Mutations in an antibody Fv against a NifU C-terminal domain-containing protein

The target was the NIF system FeS cluster assembly NifU C-terminal domain-containing protein, or one domain of it: MQEKVEKALLKVRSFLQADGGDVELVEITEEGVVRVKLTGACAGCPMASMTLKTGIERILKEEVPEVKRVEAA

The starting Fv, numbered sequentially along each chain, was: VH: QVQLVQSGAEVKKPGASVKVSCKASGYNFTELSMHWVRQAPGQGLEWVGWILLNNGVTFYAQKFRGRVTMTRDTSISTAYMELSRLRSDDTAVYYCARVNVKFGLFALAYWGRGTLVTVSS VL: QAVLTQPPSVSGAPGQRVTISCTGSSSDGGELDAVHWYQQLPGTAPKLLIYGDNKRASGVPDRFSGSKSGTSASLAITGLQAEDEADYYCQSADWRQLGLVFGGGTQLTVL

A model of the two together, with the target as the first chain:
């Protein structure tokens, strides 16, 4: 699972960097929860949860069906 | 003061190419992306693509892949968009626009004045 | 590809309230990403008006406001003035193409 999640995150990193942000994988739980850290312009922003749900989580679930949800670490 | 100064209007024939420039000042040119957006006469805004200015990584809207090339020259703080194999329906004003970290979430905070590209026989 | 749908035109009299809708397509049931609004006065480049669903850009009067719920966003203009006559565009991220998508635009006429 971790290799598939890392590969999927690479697809979105350039897009986040285009907006001044980035994303790091922190951990994947046995239940399929993917914990990530948003960095740069996205870090600590109130809009960060929207980016996680509408962008990152959507792509991860499409690429890695085993993913249950994505959370900020 | 952030400024985006675009090259002048161009008239082209079908099948030709055009290269539009966008010179930036008033901010650190390389930190973020530059977007290109076009608007045909009487029509809405259409996103063309973006270039990440520090490393030149690009991403294009599907409609333009294979015909558009975006580049930059960091030594003169200038981004470029080249569109090839022009057709009459490529007639449009081409804008460069830039995100700002304050707004985030891919909001286009700064816009050039636009470059009219006319494609006619 | 994501699609943002706006009404082609809206109108109102001076002093009235108008709203402009922006509805996203959602083939997988997902929510609409953050929505931004642009004003384009005749003969000019677009100008950022509202960002992050509901935040006003610098210098934008309080009579402009934005909201979003699910797959739909709205721009409201109260106390309508003649200078508000313009085209208005919504925009969001399109994560499938790793880029942006604009609504079709709404022409606001002040009668």
């Amino acid at each position: 699972m971790q290799e598939k999640v890392e590969k999927a995150l690479l697809k979105v990193r350039s897009f986040l960097q285009a907006d001044g942000g980035d994303v790091e994988l922190v951990e994947i739980t046995e239940e399929g929860v993917v914990r990530v850290k948003l960095t740069g312009a996205c870090a600590g922003c109130p809009m960060a949860s929207m980016t996680l749900k509408t962008g990152i989580e959507r792509i991860l679930k499409e690429e890695v069906p085993e993913v249950k949800r994505v959370e900020a670490a | 003061q952030v400024q985006l100064v675009q090259s002048g209007a161009e008239v082209k024939k079908p099948g030709a190419s055009v290269k539009v420039s966008c010179k930036a000042s008033g901010y650190n040119f390389t930190e973020l992306s530059m977007h290109w957006v076009r608007q045909a006469p009487g029509q809405g805004l259409e996103w063309v693509g973006w270039i990440l200015l520090n490393n030149g990584v690009t991403f294009y809207a599907q409609k333009f892949r294979g015909r558009v090339t975006m580049t930059r020259d960091t030594s003169i703080s200038t981004a470029y968009m080249e569109l090839s194999r022009l057709r009459s329906d490529d007639t449009a004003v081409y804008y460069c626009a830039r995100v700002n970290v304050k707004f985030g979430l891919f909001a286009l905070a700064y816009w050039g004045r636009g470059t009219l590209v006319t494609v006619s026989s | 590809q994501a699609v943002l749908t706006q009404p082609p035109s809206v109108s109102g009299a001076p002093g009235q309230r108008v709203t402009i809708s922006c509805t996203g397509s959602s083939s997988d049931g997902g929510e609409l990403d953050a929505v931004h609004w642009y004003q384009q006065l005749p003969g000019t480049a677009p100008k950022l008006l509202i960002y992050g669903d509901n935040k006003r850009a610098s210098g934008v009067p309080d009579r402009f406001s934005g909201s979003k719920s699910g797959t739909s966003a709205s721009l409201a203009i109260t106390g309508l003035q003649a200078e508000d006559e313009a085209d208005y565009y919504c925009q969001s991220a399109d994560w499938r193409q790793l880029g942006l998508v604009f609504g079709g635009g709404t022409q606001l006429t002040v009668l």

All structures and binding outcomes here were computed predictions, and none was measured experimentally.

The first variant changed L to G at VH position 32 in CDR-H1, where leucine had grazed target A18, D19 and G20. The mutation was predicted to be helpful and gave the new running best. Glycine made little contact, but VH V101 now rested against target G20, suggesting that removing bulk allowed a closer fit.

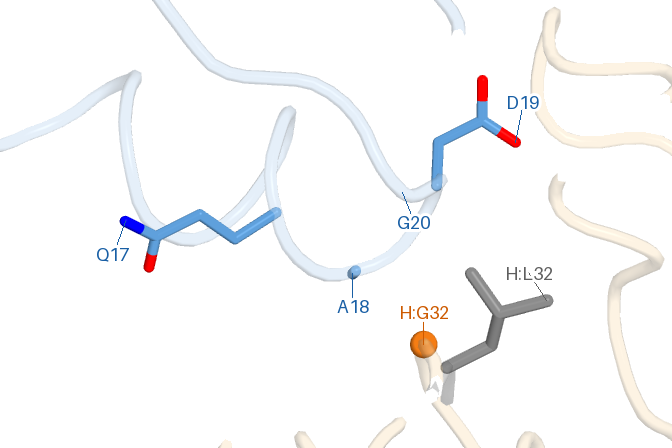
VH L to G at position 32 near target Q17 to G20, with the old residue gray, the new orange and the target blue. The close-ups each come from a single predicted structure, whose polar contacts are dashed; only those that persist from model to model count as bonds in the text.

The next variant changed VH F to R at position 59 in CDR-H2 and, in CDR-H3, V to I at 99, G to R at 104 and F to I at 106. Only VH F106 had made substantial contact, with target F15, L16 and D19. A weaker binder than the running best was expected. VH R104 hydrogen-bonded to the backbone of target A41 and A43, but VH I106 lost the L16 contact and a backbone hydrogen bond to D19, which may have mattered more.

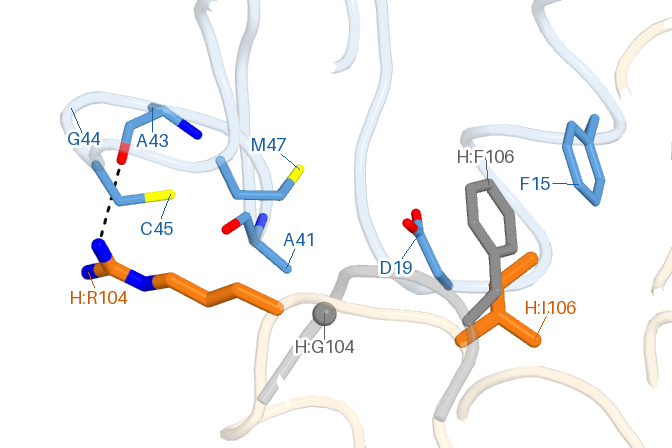
VH G to R at position 104 and F to I at 106, with target F15, D19, A41 and A43.

VH L to W at position 105 (CDR-H3) was combined with VL E to T at 31 (CDR-L1), G to M at 52 (CDR-L2) and G to I at 99 (CDR-L3). The leucine had contacted target D19 and M47, and the others had brushed target R58, M47 and F15, respectively. The set was predicted to be strongly deleterious. VH W105 reached target L16 and C42, and VL M52 met M47, but three enlarged side chains may have crowded the interface.

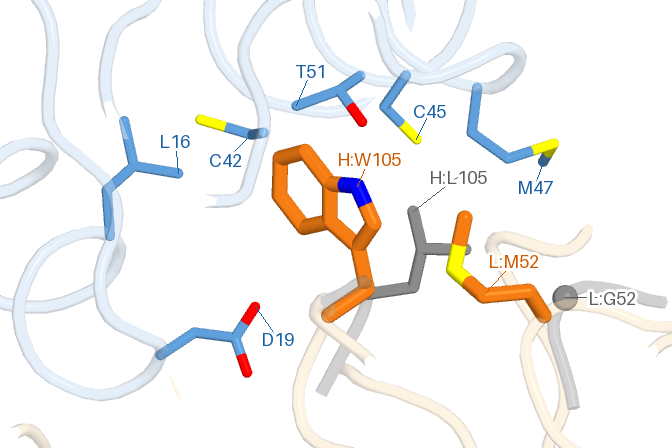
VH L to W at position 105 and VL G to M at 52, with target L16, C42 and M47.

Another variant carried VH L to I at position 105 and F to Y at 106, plus VL L to I at 98 in CDR-L3. Between them, the old residues had touched target F15, L16, D19 and M47. These mutations were predicted to be harmful. VH Y106 gained a hydrogen bond to the target F15 backbone but lost L16, while VL I98 added target K11. The contacts offered no clear explanation.

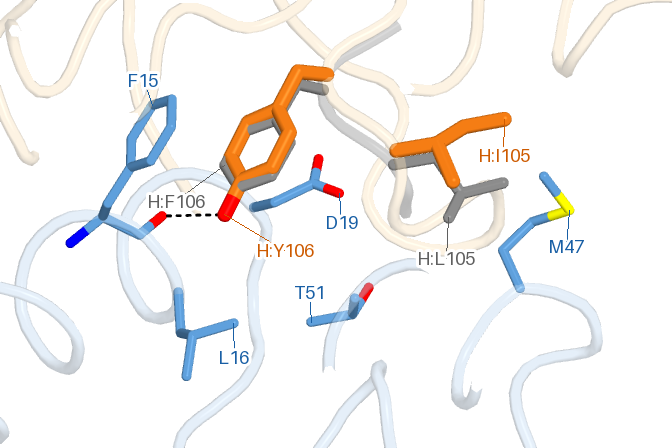
VH L to I at position 105 and F to Y at 106, with target F15, L16, D19 and M47.

VL G to E at position 52 replaced the glycine that lightly touched target M47. It was predicted to be severely damaging, and no reliable binding pose emerged. Together with the earlier methionine variant, this suggested little room for a long side chain there.

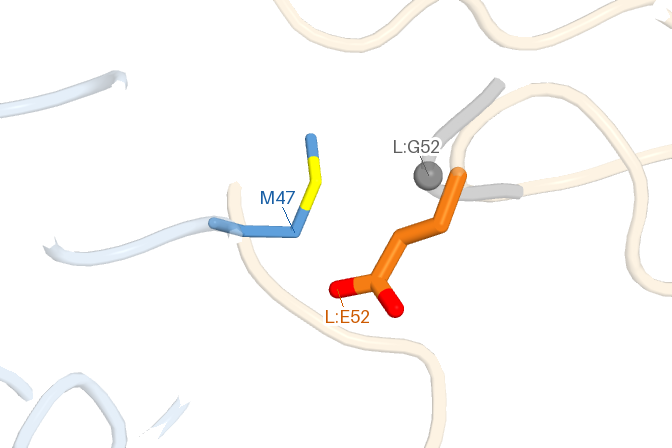
VL G to E at position 52 beside target M47.

VH S to V at position 33 (CDR-H1), V to H at 101 and G to Y at 104 accompanied VL W to Y at 95 (CDR-L3). The serine had hydrogen-bonded to target A18, the valine and glycine had lain by G20 and D19, and the tryptophan had covered F15, L16, T51, G55 and I59. This variant was expected to be a much weaker binder. Its placement was uncertain, and no single mutation could be blamed.

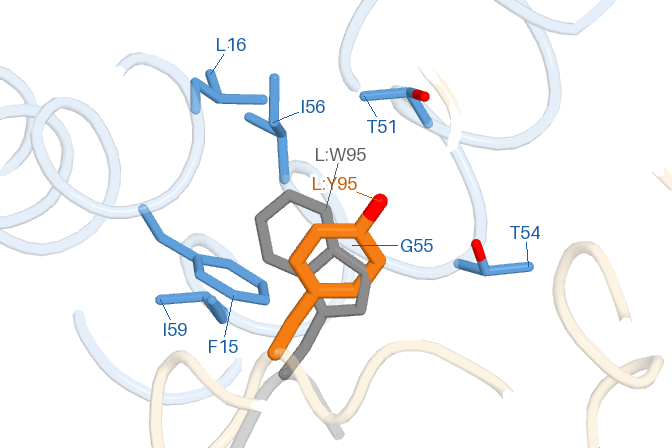
VL W to Y at position 95, overlaid on the earlier pose, with target F15, L16, G55 and I59.

VL W to F at position 95 then altered that tryptophan alone, and was predicted to be deleterious. Phenylalanine kept target F15, G55 and I59 and added L52, but lost L16 and T51. The larger indole ring probably spanned this mostly nonpolar helical surface better.

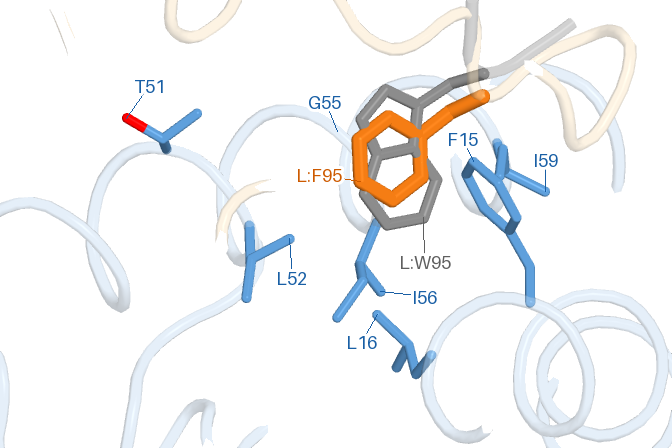
VL W to F at position 95 among target F15, L16, T51, L52 and I59.

VH F to L at position 103 and L to G at 105, both in CDR-H3, came with VL G to D at 29 (CDR-L1) and L to F at 98. VH L105 had touched target D19 and M47, and VL L98 target F15, while the other two lacked steady contacts. Predicted to be beneficial, the combination became the running best. VL F98 spread across target K11, V12 and F15, and VH G105 kept the backbone hydrogen bond to D19. Broader coverage of the helix may have helped, although no mutation was isolated.

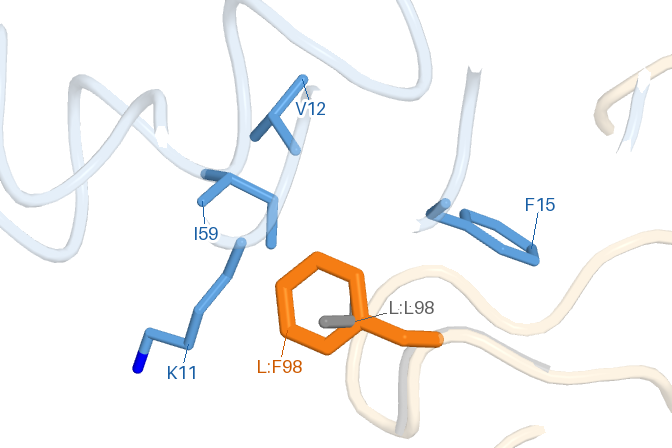
VL L to F at position 98 with target K11, V12, F15 and I59.

VL G to Y at position 99 replaced a residue that skimmed target F15. A weaker binder was expected. Tyrosine likewise only skimmed F15, as isoleucine had, so glycine may have mattered for the shape of CDR-L3.

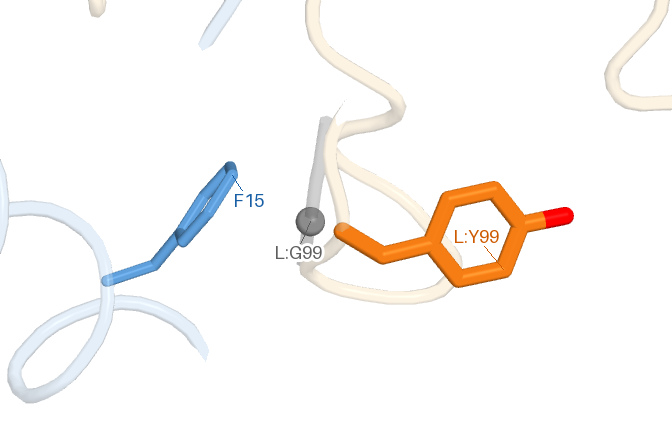
VL G to Y at position 99 near target F15.

The following variant changed VH V to K at position 57 (CDR-H2) and G to E at 105, with VL E to D at 31 and F to L at 98. In order, the old residues had grazed target S14, hydrogen-bonded to D19, formed a salt bridge with K53 and covered K11, V12 and F15. The changes were predicted to be harmful. VH K57 and E105 met target S14 and M47, but the shorter VL side chains lost K53, K11 and V12, plausibly a greater cost.

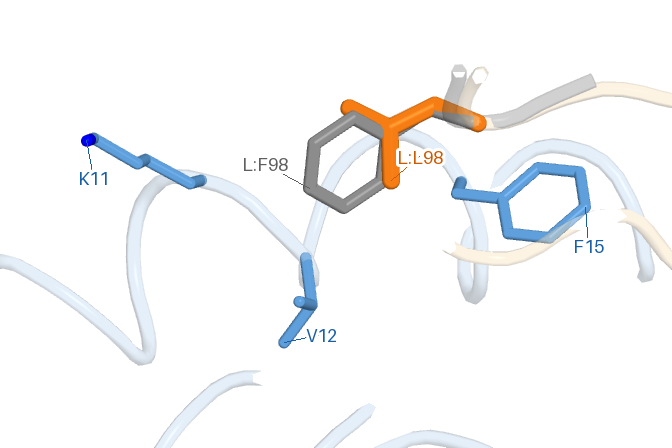
VL F to L at position 98 with target K11, V12 and F15.

Within VH, G to A at position 32 joined L to S at 103, G to A at 104 and F to W at 106. The phenylalanine had engaged target F15 and D19, whereas the others made only glancing contacts. The set was predicted to be highly damaging and yielded no dependable pose. Tryptophan may have been too large for this site, though its effect was not separable.

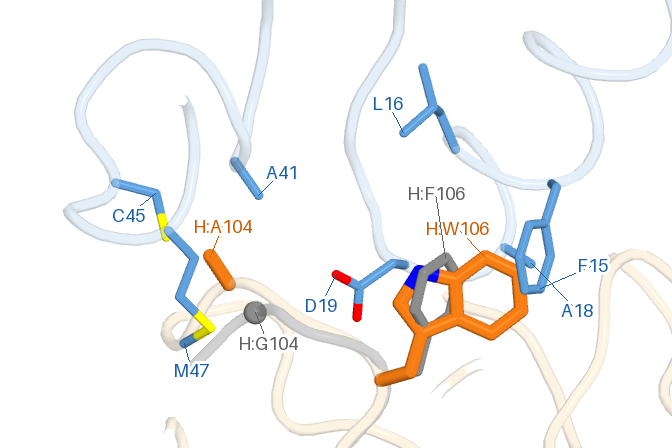
VH F to W at position 106 and G to A at 104, overlaid on the earlier pose, with target F15, D19 and M47.

VH G to E at position 105 was also tried with VL R to E at 96 (CDR-L3) and F to N at 98. The glycine had bonded to target D19, the arginine had paired with E62 near the like-charged R58, and the phenylalanine had lain across K11, V12 and F15. A far weaker binder was expected, and the complex could not be modelled with confidence. Losing an aromatic contact and placing acids near target D19 and E62 were possible causes.

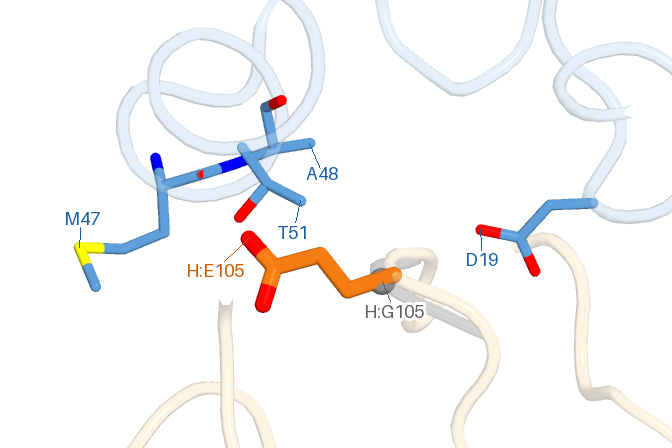
VH G to E at position 105 with target D19, M47, A48 and T51.

Within VL, E to D at position 31, R to F at 96 and F to L at 98 replaced the salt-bridge partners of target K53 and E62 and the ring over V12. The variant was predicted to be deleterious. VL D31 made a backbone hydrogen bond with target R58, but both salt bridges and the V12 contact disappeared, perhaps with too little gained in return.

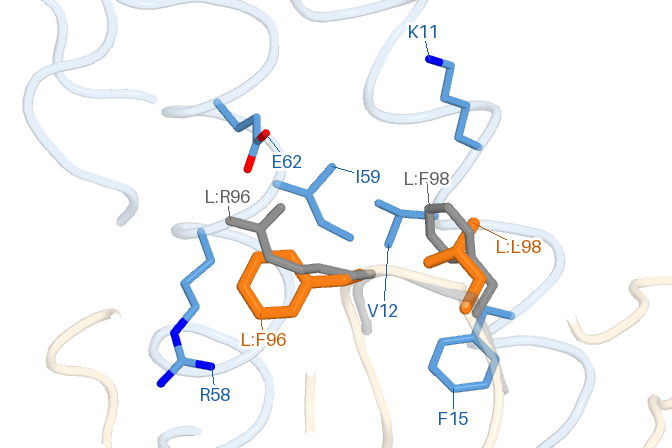
VL R to F at position 96 and F to L at 98, with target V12, F15, R58 and E62.

VH F to I at position 106, now alone, removed the ring lying against target F15 and D19. It was predicted to be very harmful and left no trustworthy pose. A branched aliphatic side chain apparently could not replace the flat ring. The milder loss with isoleucine earlier may have reflected the different surrounding residues.

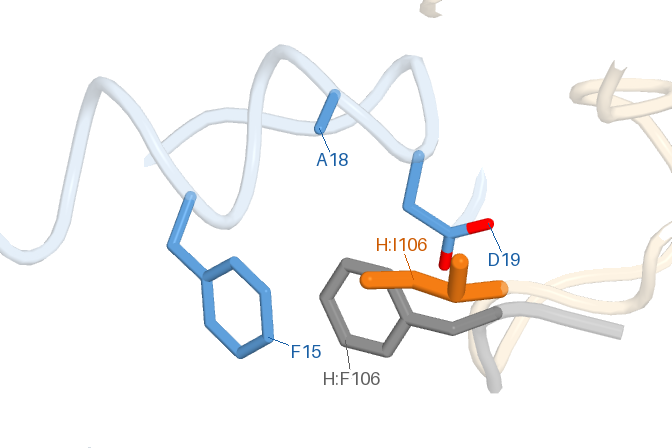
VH F to I at position 106 with target F15, A18 and D19.

VL D to L at position 33 in CDR-L1 replaced an acid in slight contact with target M50 and T54. The mutation was predicted to be neutral and was not retained. Leucine settled against both residues, but VL R96 lost its salt bridge with target E62, possibly cancelling the gain.

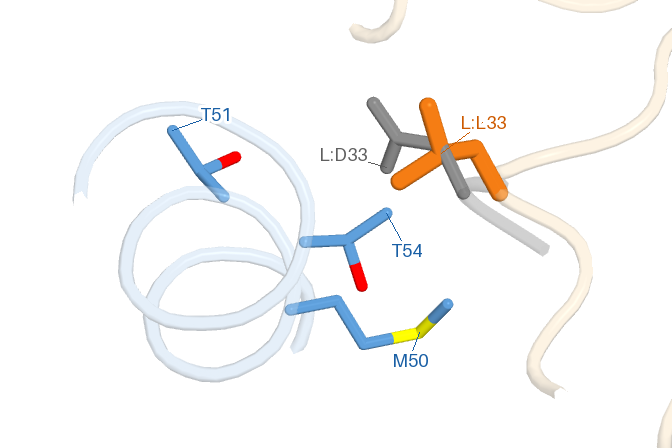
VL D to L at position 33 with target M50, T51 and T54.

VL D to L at position 33 was then combined with A to Y at 93 and R to S at 96, both in CDR-L3. The alanine had touched target F15, and the arginine had sat by R58 and E62. This variant was predicted to be advantageous and became the running best. VL L33 again met target M50 and T54, VL Y93 lay against F15, and VL S96 had no stable contact. Since leucine alone had been neutral, aromatic packing, relief of repulsion from target R58, or their interplay with leucine probably contributed.

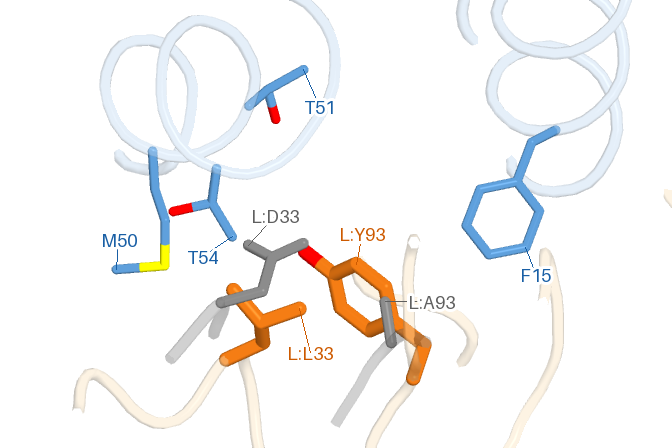
VL D to L at position 33 and A to Y at 93, with target F15, M50 and T54.

That variant was the best overall and was expected to be a much stronger binder than the starting Fv, although its interface was modelled with only moderate confidence. It carried VH G32, L103 and G105 and VL D29, L33, Y93, S96 and F98: VH: QVQLVQSGAEVKKPGASVKVSCKASGYNFTEGSMHWVRQAPGQGLEWVGWILLNNGVTFYAQKFRGRVTMTRDTSISTAYMELSRLRSDDTAVYYCARVNVKLGGFALAYWGRGTLVTVSS VL: QAVLTQPPSVSGAPGQRVTISCTGSSSDDGELLAVHWYQQLPGTAPKLLIYGDNKRASGVPDRFSGSKSGTSASLAITGLQAEDEADYYCQSYDWSQFGLVFGGGTQLTVL

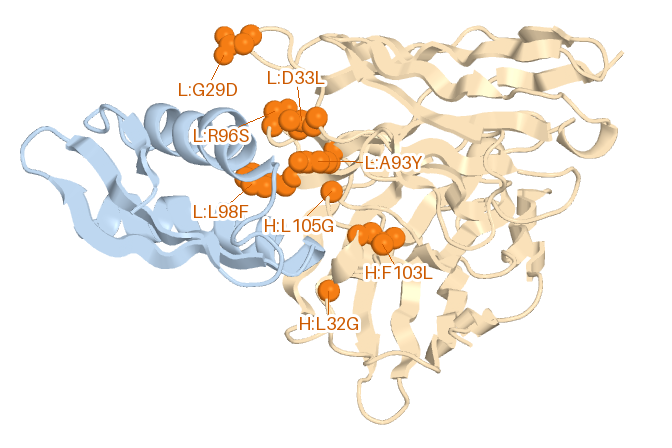
The final complex, with the target pale blue, the binder pale orange and the mutated side chains as orange spheres.

Overall, the predictions favored aromatic side chains around target F15, supplied by VH W50 and F106 and VL Y93, W95 and F98. Single mutations supported VH F106 and VL W95, whereas VL Y93 and F98 were favored only in combinations and VH W50 was never varied. Hydrogen bonds ran from VH S33 to target A18 and from the backbones of VH G105 and F106 to target D19, while the unvaried VL D28 paired with target R58. The predictions also favored glycine at VH 32, VL 52 and VL 99, and tolerated leucine at VL 33. They argued against placing long side chains at those glycines, shrinking VL W95 or replacing VH F106, even where a variant offered additional contacts.